# Refining a minibinder against a Janthinobacterium phasin domain

The target is a phasin domain-containing protein from Janthinobacterium. Its binding site is largely helical, mixing nonpolar and polar side chains, with a loop at the N-terminus.

Target sequence: MFTNSISPALQAHLDVQLNFVTELSRKMFDTAMRVNQLNMRMAQDMLEEMASANHRILTARGGSEALSAAASHVPPGTDKLRQYQQQLTHLMADANVEMNRTAEAHLPEASRTAVAFADELVRKTAEETEKATQRQRDMIARMHVDAHSDGASRKPEAGRQDQAQAH

The starting binder has 74 residues in two helices joined by a loop: MSELEELEEEVEELVRVHRRLKRLFESLIRALKAMGFDNFARGFEEYFEEEDRLYEELIDLLRREVERLRREAS

Structure prediction before any mutation:
């Protein structure tokens, strides 16, 4: 799990990215729900038109009246299809605007948390380098004391030059 | 040595988190394209590719530094 072994800076950046994914996913789902509502309304309109047409034909009192009723009934045509396409285009355009706003709001915060995380990681690496360097200095200092009393071969070739200079 | 091991574990955890986030973004890009938001998905894909490249470079640099420190501490 991430919480116990992840630095606060990494956690902050992860939170920002997960929030962005979550917000985009919510907007995509909302758009799908609105499209579904539009489709259901269109289906309801077509069913109501069909029911009205059936009622007129079934209640006609003769072949002439039934033929006249059928001839006067014009099914929903290209005007309804155009209206649907216009409404769908509007929905998709609105969704695009909202997603672009979400992305624009996300980028500055994502950049700040990414830089903060990179800086923290570089800082931790520099601290470990300094600790290792200090251990080496302390070991060399102990070797100077040992060489002062006894010239042990703990550092064969590499340490000989510095020891000669030290005194 | 245990402090160096902790740093190494943090770097490896960074790699795992980055890999999982990459999969999530790739899934989101596919979903955006499937819904017909191709232009937005392309812009988002470009953003993700730049961020992915930056993190890969950072991870590679830090891995080399950790390996160098491990050899020197041993």
């Amino acid at each position: 799990m991430f919480t116990n072994s992840i630095s606060p800076a990494l956690q902050a950046h992860l939170d920002v990215q997960l929030n962005f994914v979550t917000e985009l996913s919510r907007k995509m789902f909302d758009t799908a729900m609105r499209v579904n509502q539009l489709n259901m309304r269109m289906a309801q309109d077509m069913l109501e038109e069909m029911a009205s047409a059936n009622h007129r034909i079934l209640t006609a009192r003769g072949g002439s009246e039934a033929l006249s009723a059928a001839a006067s009934h014009v099914p929903p045509g290209t005007d309804k299809l155009r209206q649907y396409q216009q409404q769908l285009t509007h929905l998709m355009a609105d969704a695009n605007v909202e997603m672009n706003r979400t992305a624009e709001a996300h980028l500055p915060e994502a950049s700040r948390t990414a830089v903060a995380f990179a800086d923290e990681l570089v800082r931790k690496t520099a601290e470990e380098t300094e600790k290792a360097t200090q251990r080496q200095r302390d070991m060399i200092a102990r070797m100077h004391v040992d060489a002062h009393s006894d010239g042990a071969s703990r550092k064969p070739e590499a340490g000989r030059q510095d020891q000669a200079q030290a005194h | 040595m245990s402090e160096l091991e902790e740093l190494e574990e943090e770097v490896e955890e960074l790699v795992r988190v980055h890999r999982r986030l990459k999969r999530l973004f790739e899934s989101l890009i596919r979903a955006l394209k499937a819904m017909g938001f191709d232009n937005f998905a392309r812009g988002f894909e470009e953003y993700f590719e730049e961020e992915d490249r930056l993190y890969e470079e950072l991870i590679d640099l830090l891995r080399r530094e950790v390996e160098r420190l491990r050899r020197e501490a041993s």

All structures and binding effects here come from computation, not experiment. Each mutant is built on and compared with the template, the best design so far. Edits are always in the binder, and target residues are identified as such.

## 1. Arg20Tyr + Phe40Met

Arg20 grazes the target's Phe2, while Phe40, in the second helix, packs against target Leu24, Met99, Asn100 and Ala103.

The mutant ranks worse. The pose shifts, Tyr20 makes only glancing contacts, and Met40 reaches just target Asn96 and Met99. A flexible chain probably fills this space less well than a ring, though either edit could contribute.

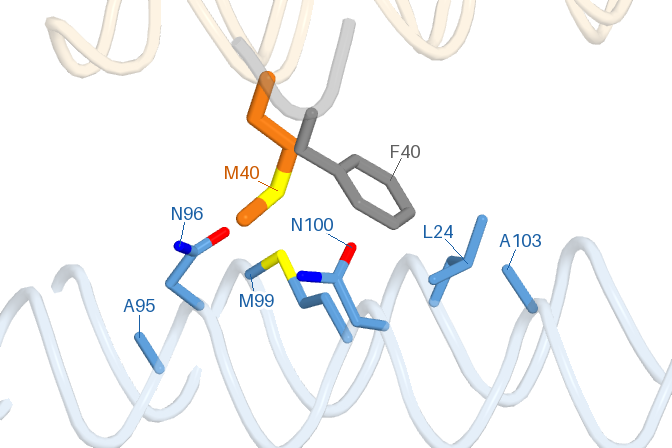
Phe40Met near target Leu24, Met99 and Ala103, with the old side chain gray, the new one orange and target residues blue. These views use one predicted model apiece and draw its polar contacts as dashes; a bond that most other predictions lack is treated as absent in the text.

## 2. Leu14Phe + Phe25Leu + Phe40Tyr + Glu51Met

Leu14 touches target Phe117, Phe25 lies against target Gln17 and Val21, and Glu51 hydrogen-bonds to target His13 and Gln17. Phe40 sits as before.

Computed binding drops sharply, leaving no reliable pose to inspect. Methionine cannot replace glutamate's hydrogen bonds, which is one possible cause among several.

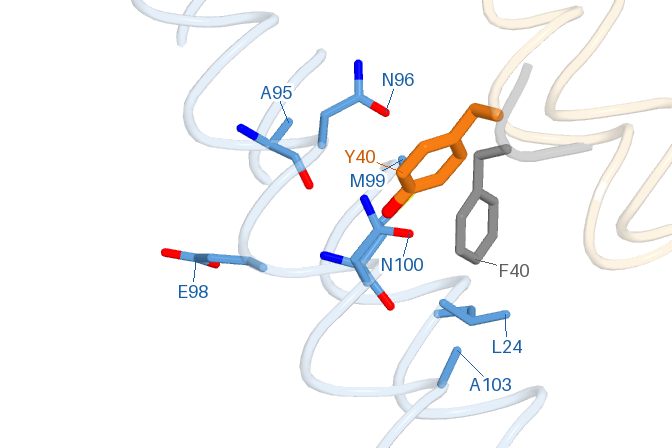
Phe40Tyr overlaid on the template's pose, near target Leu24, Met99 and Asn100.

## 3. Val17Tyr + Met35Phe + Phe40Leu

Val17 contacts target Phe2 and Leu14, Met35 meets target Met28, and Phe40 spans two target helices.

By the model, this mutant is far less likely to bind, and its placement is uncertain. The new rings may crowd their neighbors, while leucine may underfill position 40.

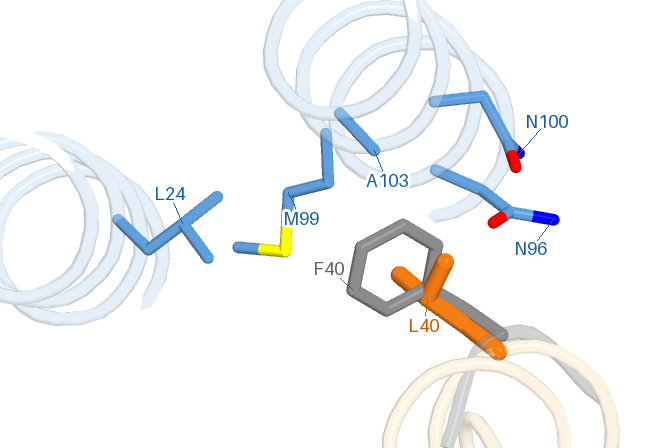
Phe40Leu beside target Leu24, Met99 and Ala103.

## 4. Val17Ile + Leu54Phe + Glu65Lys

Val17 rests on target Phe2 and Leu14, and Leu54 has no steady partner. Glu65 packs on target Thr125 and hydrogen-bonds to Thr129.

Computed binding goes up, and this becomes the template. Ile17 touches target Ile6 and Leu14, Phe54 reaches target Ala114, and Lys65 keeps the Thr125 contact without the hydrogen bond. Added nonpolar surface plausibly helps, as might a positive charge near target Glu128.

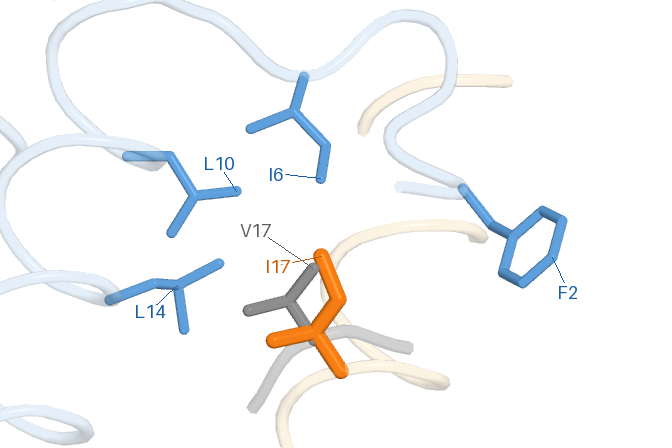
Val17Ile among target Phe2, Ile6, Leu10 and Leu14.

## 5. Leu14Phe + Leu32His + Leu62Phe + Arg68Lys

Leu14 packs against target Leu10 and Phe117, Leu32 against target Met28 and Met99, and Leu62 against target Leu121 and Thr125. Arg68 makes no lasting contact.

The mutant ranks far worse and has no dependable pose. Rings may fit poorly where leucines sat, and histidine brings polarity between two methionines.

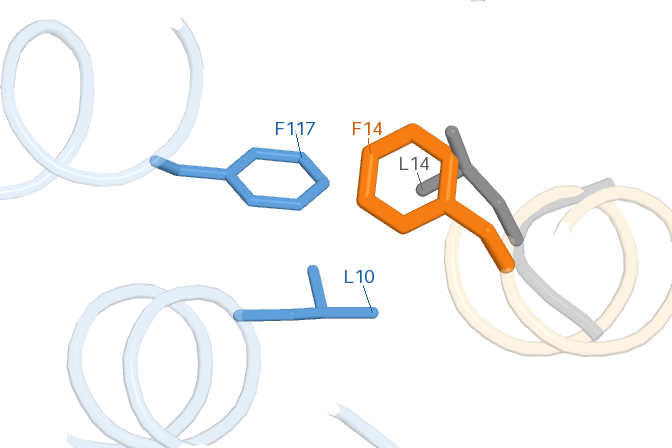
Leu14Phe overlaid on the template's pose, beside target Leu10 and Phe117.

## 6. Tyr47Val + Glu51Asn + Lys65Tyr

Tyr47 hydrogen-bonds to target Gln17 and His106 and packs on target Phe20 and Leu107. Glu51 also bonds to Gln17, while Lys65 touches target Thr125.

Computed binding falls steeply, and the model cannot place the binder confidently. Valine's side chain cannot hydrogen-bond and asparagine is shorter than glutamate, so the polar network around Gln17 may come apart.

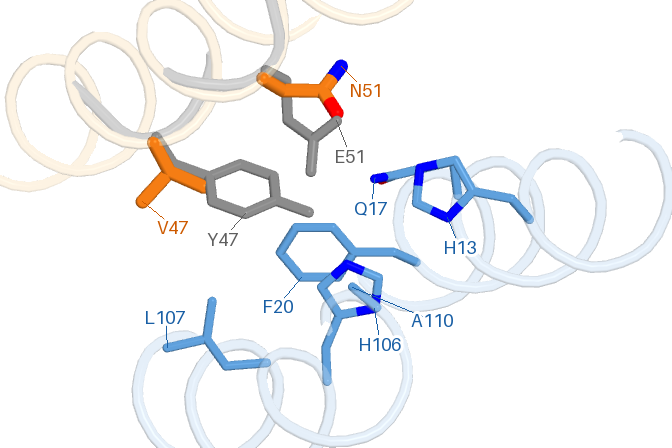
Tyr47Val + Glu51Asn overlaid on the template's pose, near target His13, Gln17 and His106.

## 7. Phe40Tyr + Leu69Trp

Phe40 occupies its pocket by target Leu24 and Met99. Near the binder's end, Leu69 lies on target Glu128 and Thr129.

The model finds binding much less likely and offers no trustworthy pose. Burying a hydroxyl at position 40 could be costly, but tryptophan's bulk could also be responsible.

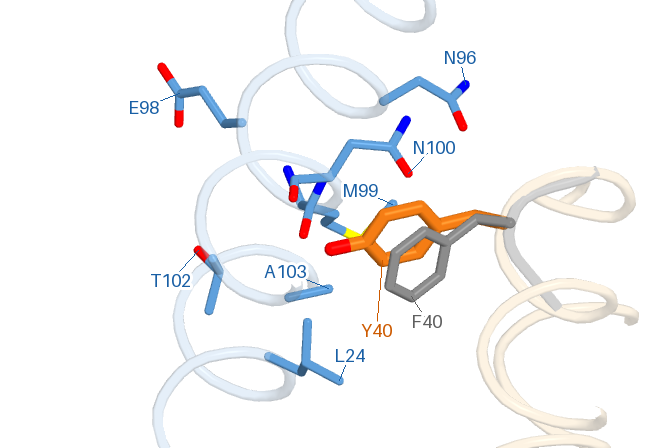
Phe40Tyr overlaid on the template's pose, near target Leu24, Asn100 and Ala103.

## 8. Leu24Tyr + Phe40Tyr + Leu58Lys + Leu62Phe

Besides Phe40, these edits replace Leu24 on target Val21, Leu58 on target Phe117 and Leu121, and Leu62 on target Leu121 and Thr125.

This combination ranks much worse, with no settled pose. Lysine brings charge to a greasy patch, a likely penalty. Every mutant with Tyr40 has fared badly, though always alongside other edits.

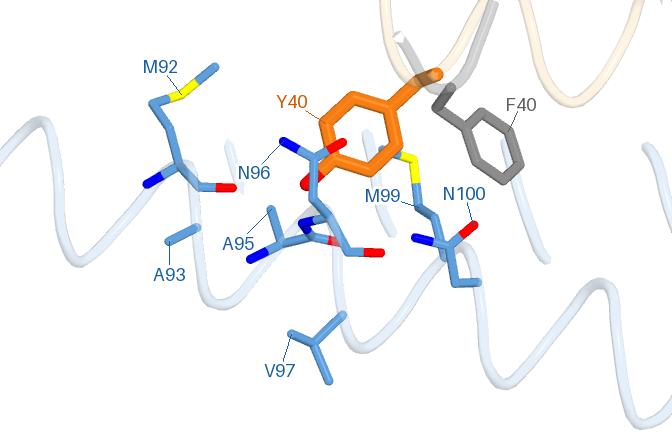
Phe40Tyr overlaid on the template's pose, near target Asn96, Met99 and Asn100.

## 9. Leu32Gly + Phe37Asn

Leu32 bridges target Met28 and Met99. From the binder's loop, Phe37 contacts target Met92, Ala95, Asn96 and Met99.

Computed binding goes far down, and no convincing pose emerges. Both edits remove nonpolar surface from a methionine-rich patch, and glycine may also loosen the helix.

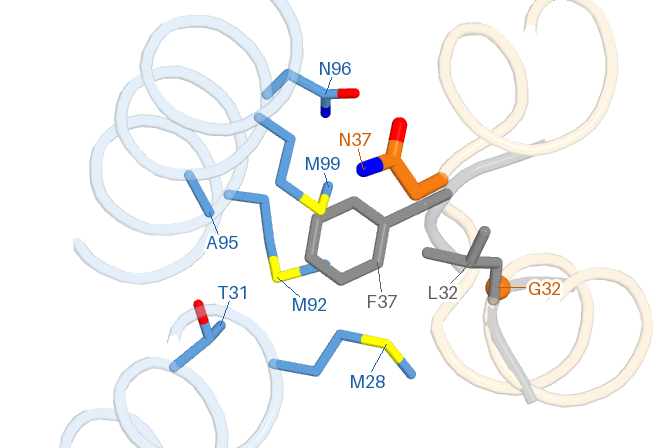
Phe37Asn + Leu32Gly overlaid on the template's pose, near target Met28, Met92 and Met99.

## 10. Leu21Lys + Met35Lys + Arg68Phe + Glu72Gln

Leu21 brushes target Leu14 and Leu18, and Met35 packs on target Met28 and Ala32. Arg68 and Glu72 lack steady partners.

The mutant is far less likely to bind, by the model, and its pose is unresolved. Both lysines would face nonpolar residues, probably giving up water with no opposite charge to compensate.

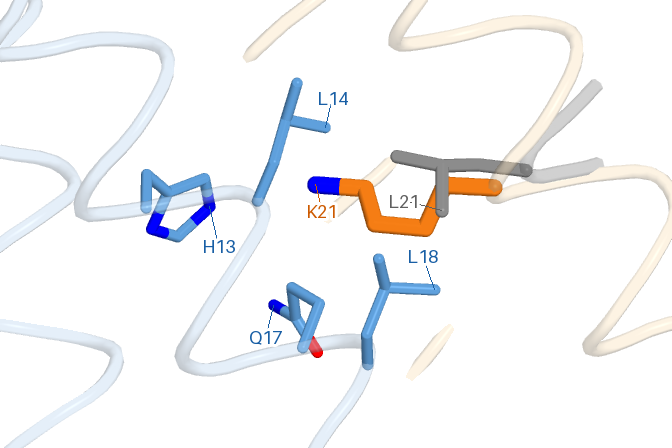
Leu21Lys overlaid on the template's pose, near target Leu14 and Leu18.

## 11. Glu10Asp + Val66Ala

Glu10 forms a salt bridge with target Lys124, while Val66 has no regular target contact.

The pair ranks better and is carried forward. Asp10 keeps the bridge and also touches target Phe2, and Ala66 stays uninvolved. Elsewhere, Phe54 gains target Phe117 while Leu69 loses target Glu128. The shorter acid may fit more snugly, or alanine may favor the helix.

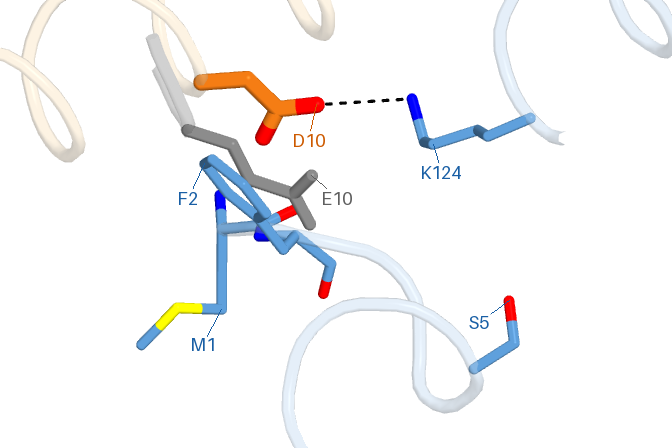
Glu10Asp beside target Phe2 and Lys124.

## 12. Glu6Gln + Asp10Lys + Glu13Lys + Met35Trp

Glu6 has no steady partner, Asp10 pairs with target Lys124, and Glu13 touches target Met1 and Phe2. Met35 sits against target Met28, Thr31 and Ala32.

Computed binding plunges, with no credible pose. Lys10 would turn attraction to Lys124 into repulsion, and tryptophan may be too large at position 35.

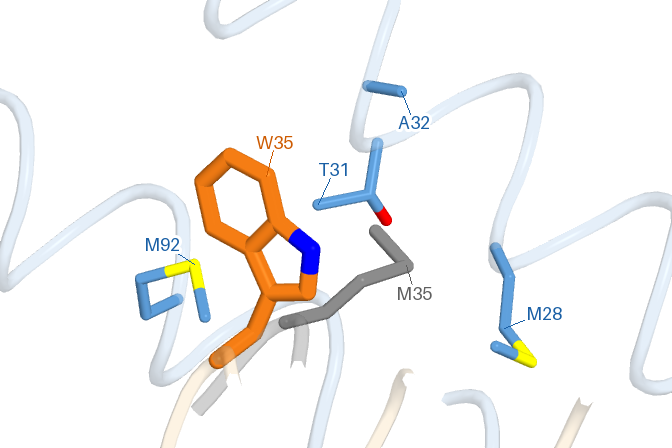
Met35Trp overlaid on the template's pose, near target Met28, Thr31 and Ala32.

## 13. Ala31Asp + Leu32Val + Tyr47Asp + Glu57Asn

Ala31 skims target Met28, Leu32 contacts target Met28 and Met99, and Glu57 has no stable contact. Tyr47 engages target Gln17, Phe20, His106 and Leu107.

The result ranks far worse. Asp47 retains only Leu107, losing both hydrogen bonds, and Val32 no longer reaches Met99. Asp31 still skims Met28, now with a charge. The lost contacts probably outweigh a new hydrogen bond from binder Tyr55 to target His13.

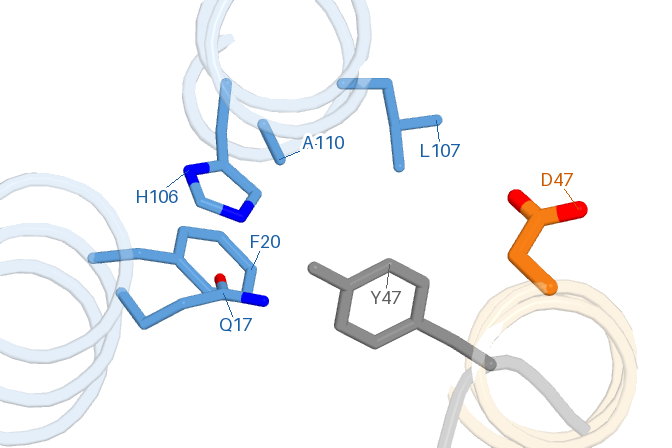
Tyr47Asp among target Gln17, Phe20, His106 and Leu107.

## 14. Glu26Gly + Leu28Val + Glu56Lys + Leu58Met

Glu26 and Glu56 make no steady target contacts. Leu28 packs on target Val21, Leu24 and Met28, and Leu58 on target Phe117, Ala118 and Leu121.

By the model, this mutant is more likely to bind, so it becomes the template. Met58 keeps leucine's partners, Val28 keeps only Val21, and Gly26 and Lys56 remain uninvolved. Binder Leu61 now reaches target Leu121. Flexible methionine may let the helix settle, but the contacts do not clearly explain the gain.

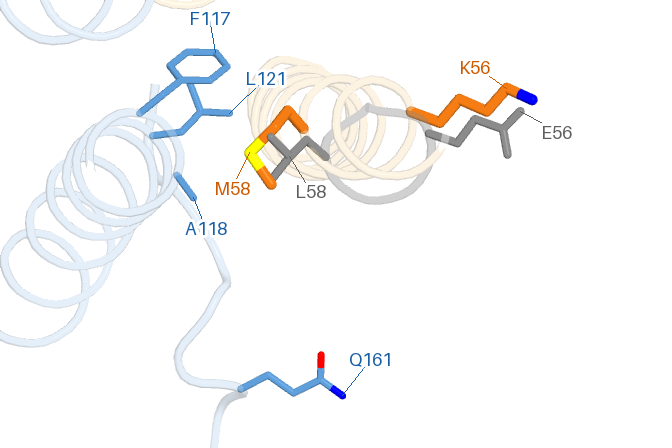
Leu58Met + Glu56Lys with target Phe117, Ala118, Leu121 and Gln161.

## 15. Glu13Leu + Glu49Asp

Glu13 rests against target Phe2, and Glu49 has no consistent partner.

Computed binding is about unchanged, and the template stays. Leu13 touches the same Phe2, Asp49 gains nothing, and binder Tyr55 replaces Tyr47 in hydrogen-bonding to target Gln17. Position 13 seems not to need its charge.

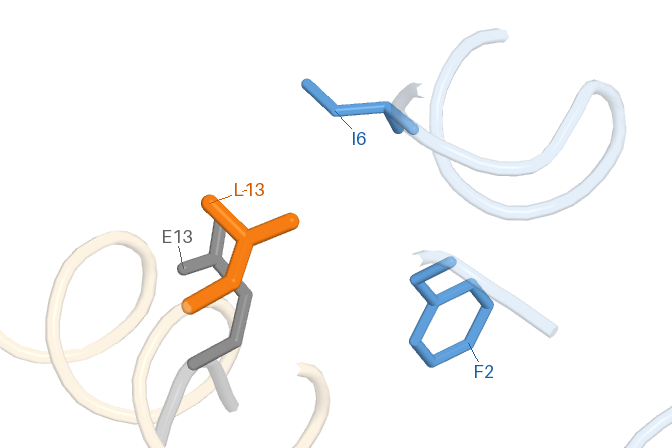
Glu13Leu near target Phe2 and Ile6.

## 16. Glu13Leu + Tyr47His

Glu13 again starts on target Phe2. Tyr47 hydrogen-bonds to target Gln17 and His106, and its packing extends to target Phe20 and Leu107.

The mutant ranks about level with the template, which is retained. Leu13 keeps Phe2, while His47 preserves both hydrogen bonds and the Phe20 and Leu107 contacts. Another polar ring apparently does tyrosine's job.

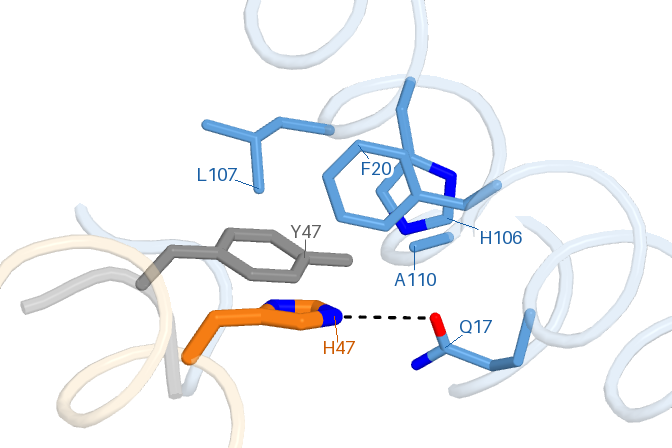
Tyr47His among target Gln17, Phe20, His106 and Leu107.

## 17. Phe37Tyr + Phe44Tyr + Tyr47Gln

Phe37 covers target Met92, Ala95, Asn96 and Met99, and Phe44 packs on target Phe20 and Leu24. Tyr47 links target Gln17 and His106.

Computed binding goes down. Tyr37 gains a hydrogen bond to the Met92 backbone but loses Ala95, and Tyr44 keeps its partners. Gln47 touches only target Leu107, suggesting that polarity without a ring is insufficient there, though the added hydroxyls may also cost something.

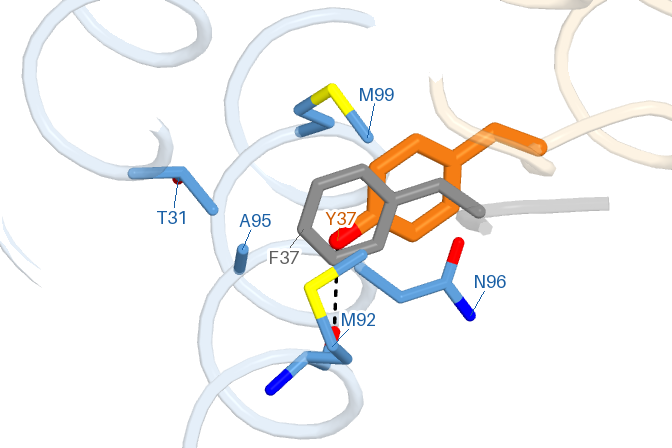
Phe37Tyr near target Met92, Ala95, Asn96 and Met99.

## What this target wants

The best design is mutant 14, which ranks far better than the start and has a confidently predicted interface. It carries Glu10Asp + Val17Ile + Glu26Gly + Leu28Val + Leu54Phe + Glu56Lys + Leu58Met + Glu65Lys + Val66Ala.

Final sequence: MSELEELEEDVEELVRIHRRLKRLFGSVIRALKAMGFDNFARGFEEYFEEEDRFYKEMIDLLRRKAERLRREAS

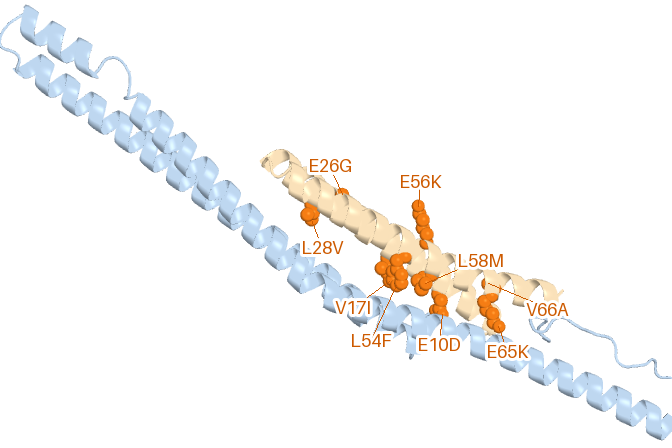
The final complex, with the target pale blue, the binder pale orange and side chains that differ from the start as orange spheres.

Because the edits come in groups, preferences at single positions are inferences. The predictions favor a long nonpolar face on the binder. Leu32, Met35 and Phe37 cover the target's methionine-rich patch, and Phe40 and Phe44 pack around target Leu24. Leu14, Phe54, Met58 and Leu62 line the stretch around target Phe117 and Leu121, while Ile17 meets target Phe2 and Leu14.

They also favor a few well-placed polar groups: a hydrogen-bonding ring, tyrosine or histidine, at binder position 47, glutamate at 51 facing target His13 and Gln17, and an acid at 10 facing target Lys124.

The changes to avoid, by the model, are replacing Phe40, removing the ring at 47, shrinking Leu32, reversing the charge at 10, and putting lysines or bulky rings on aliphatic contacts such as 14, 21, 35, 58 and 62.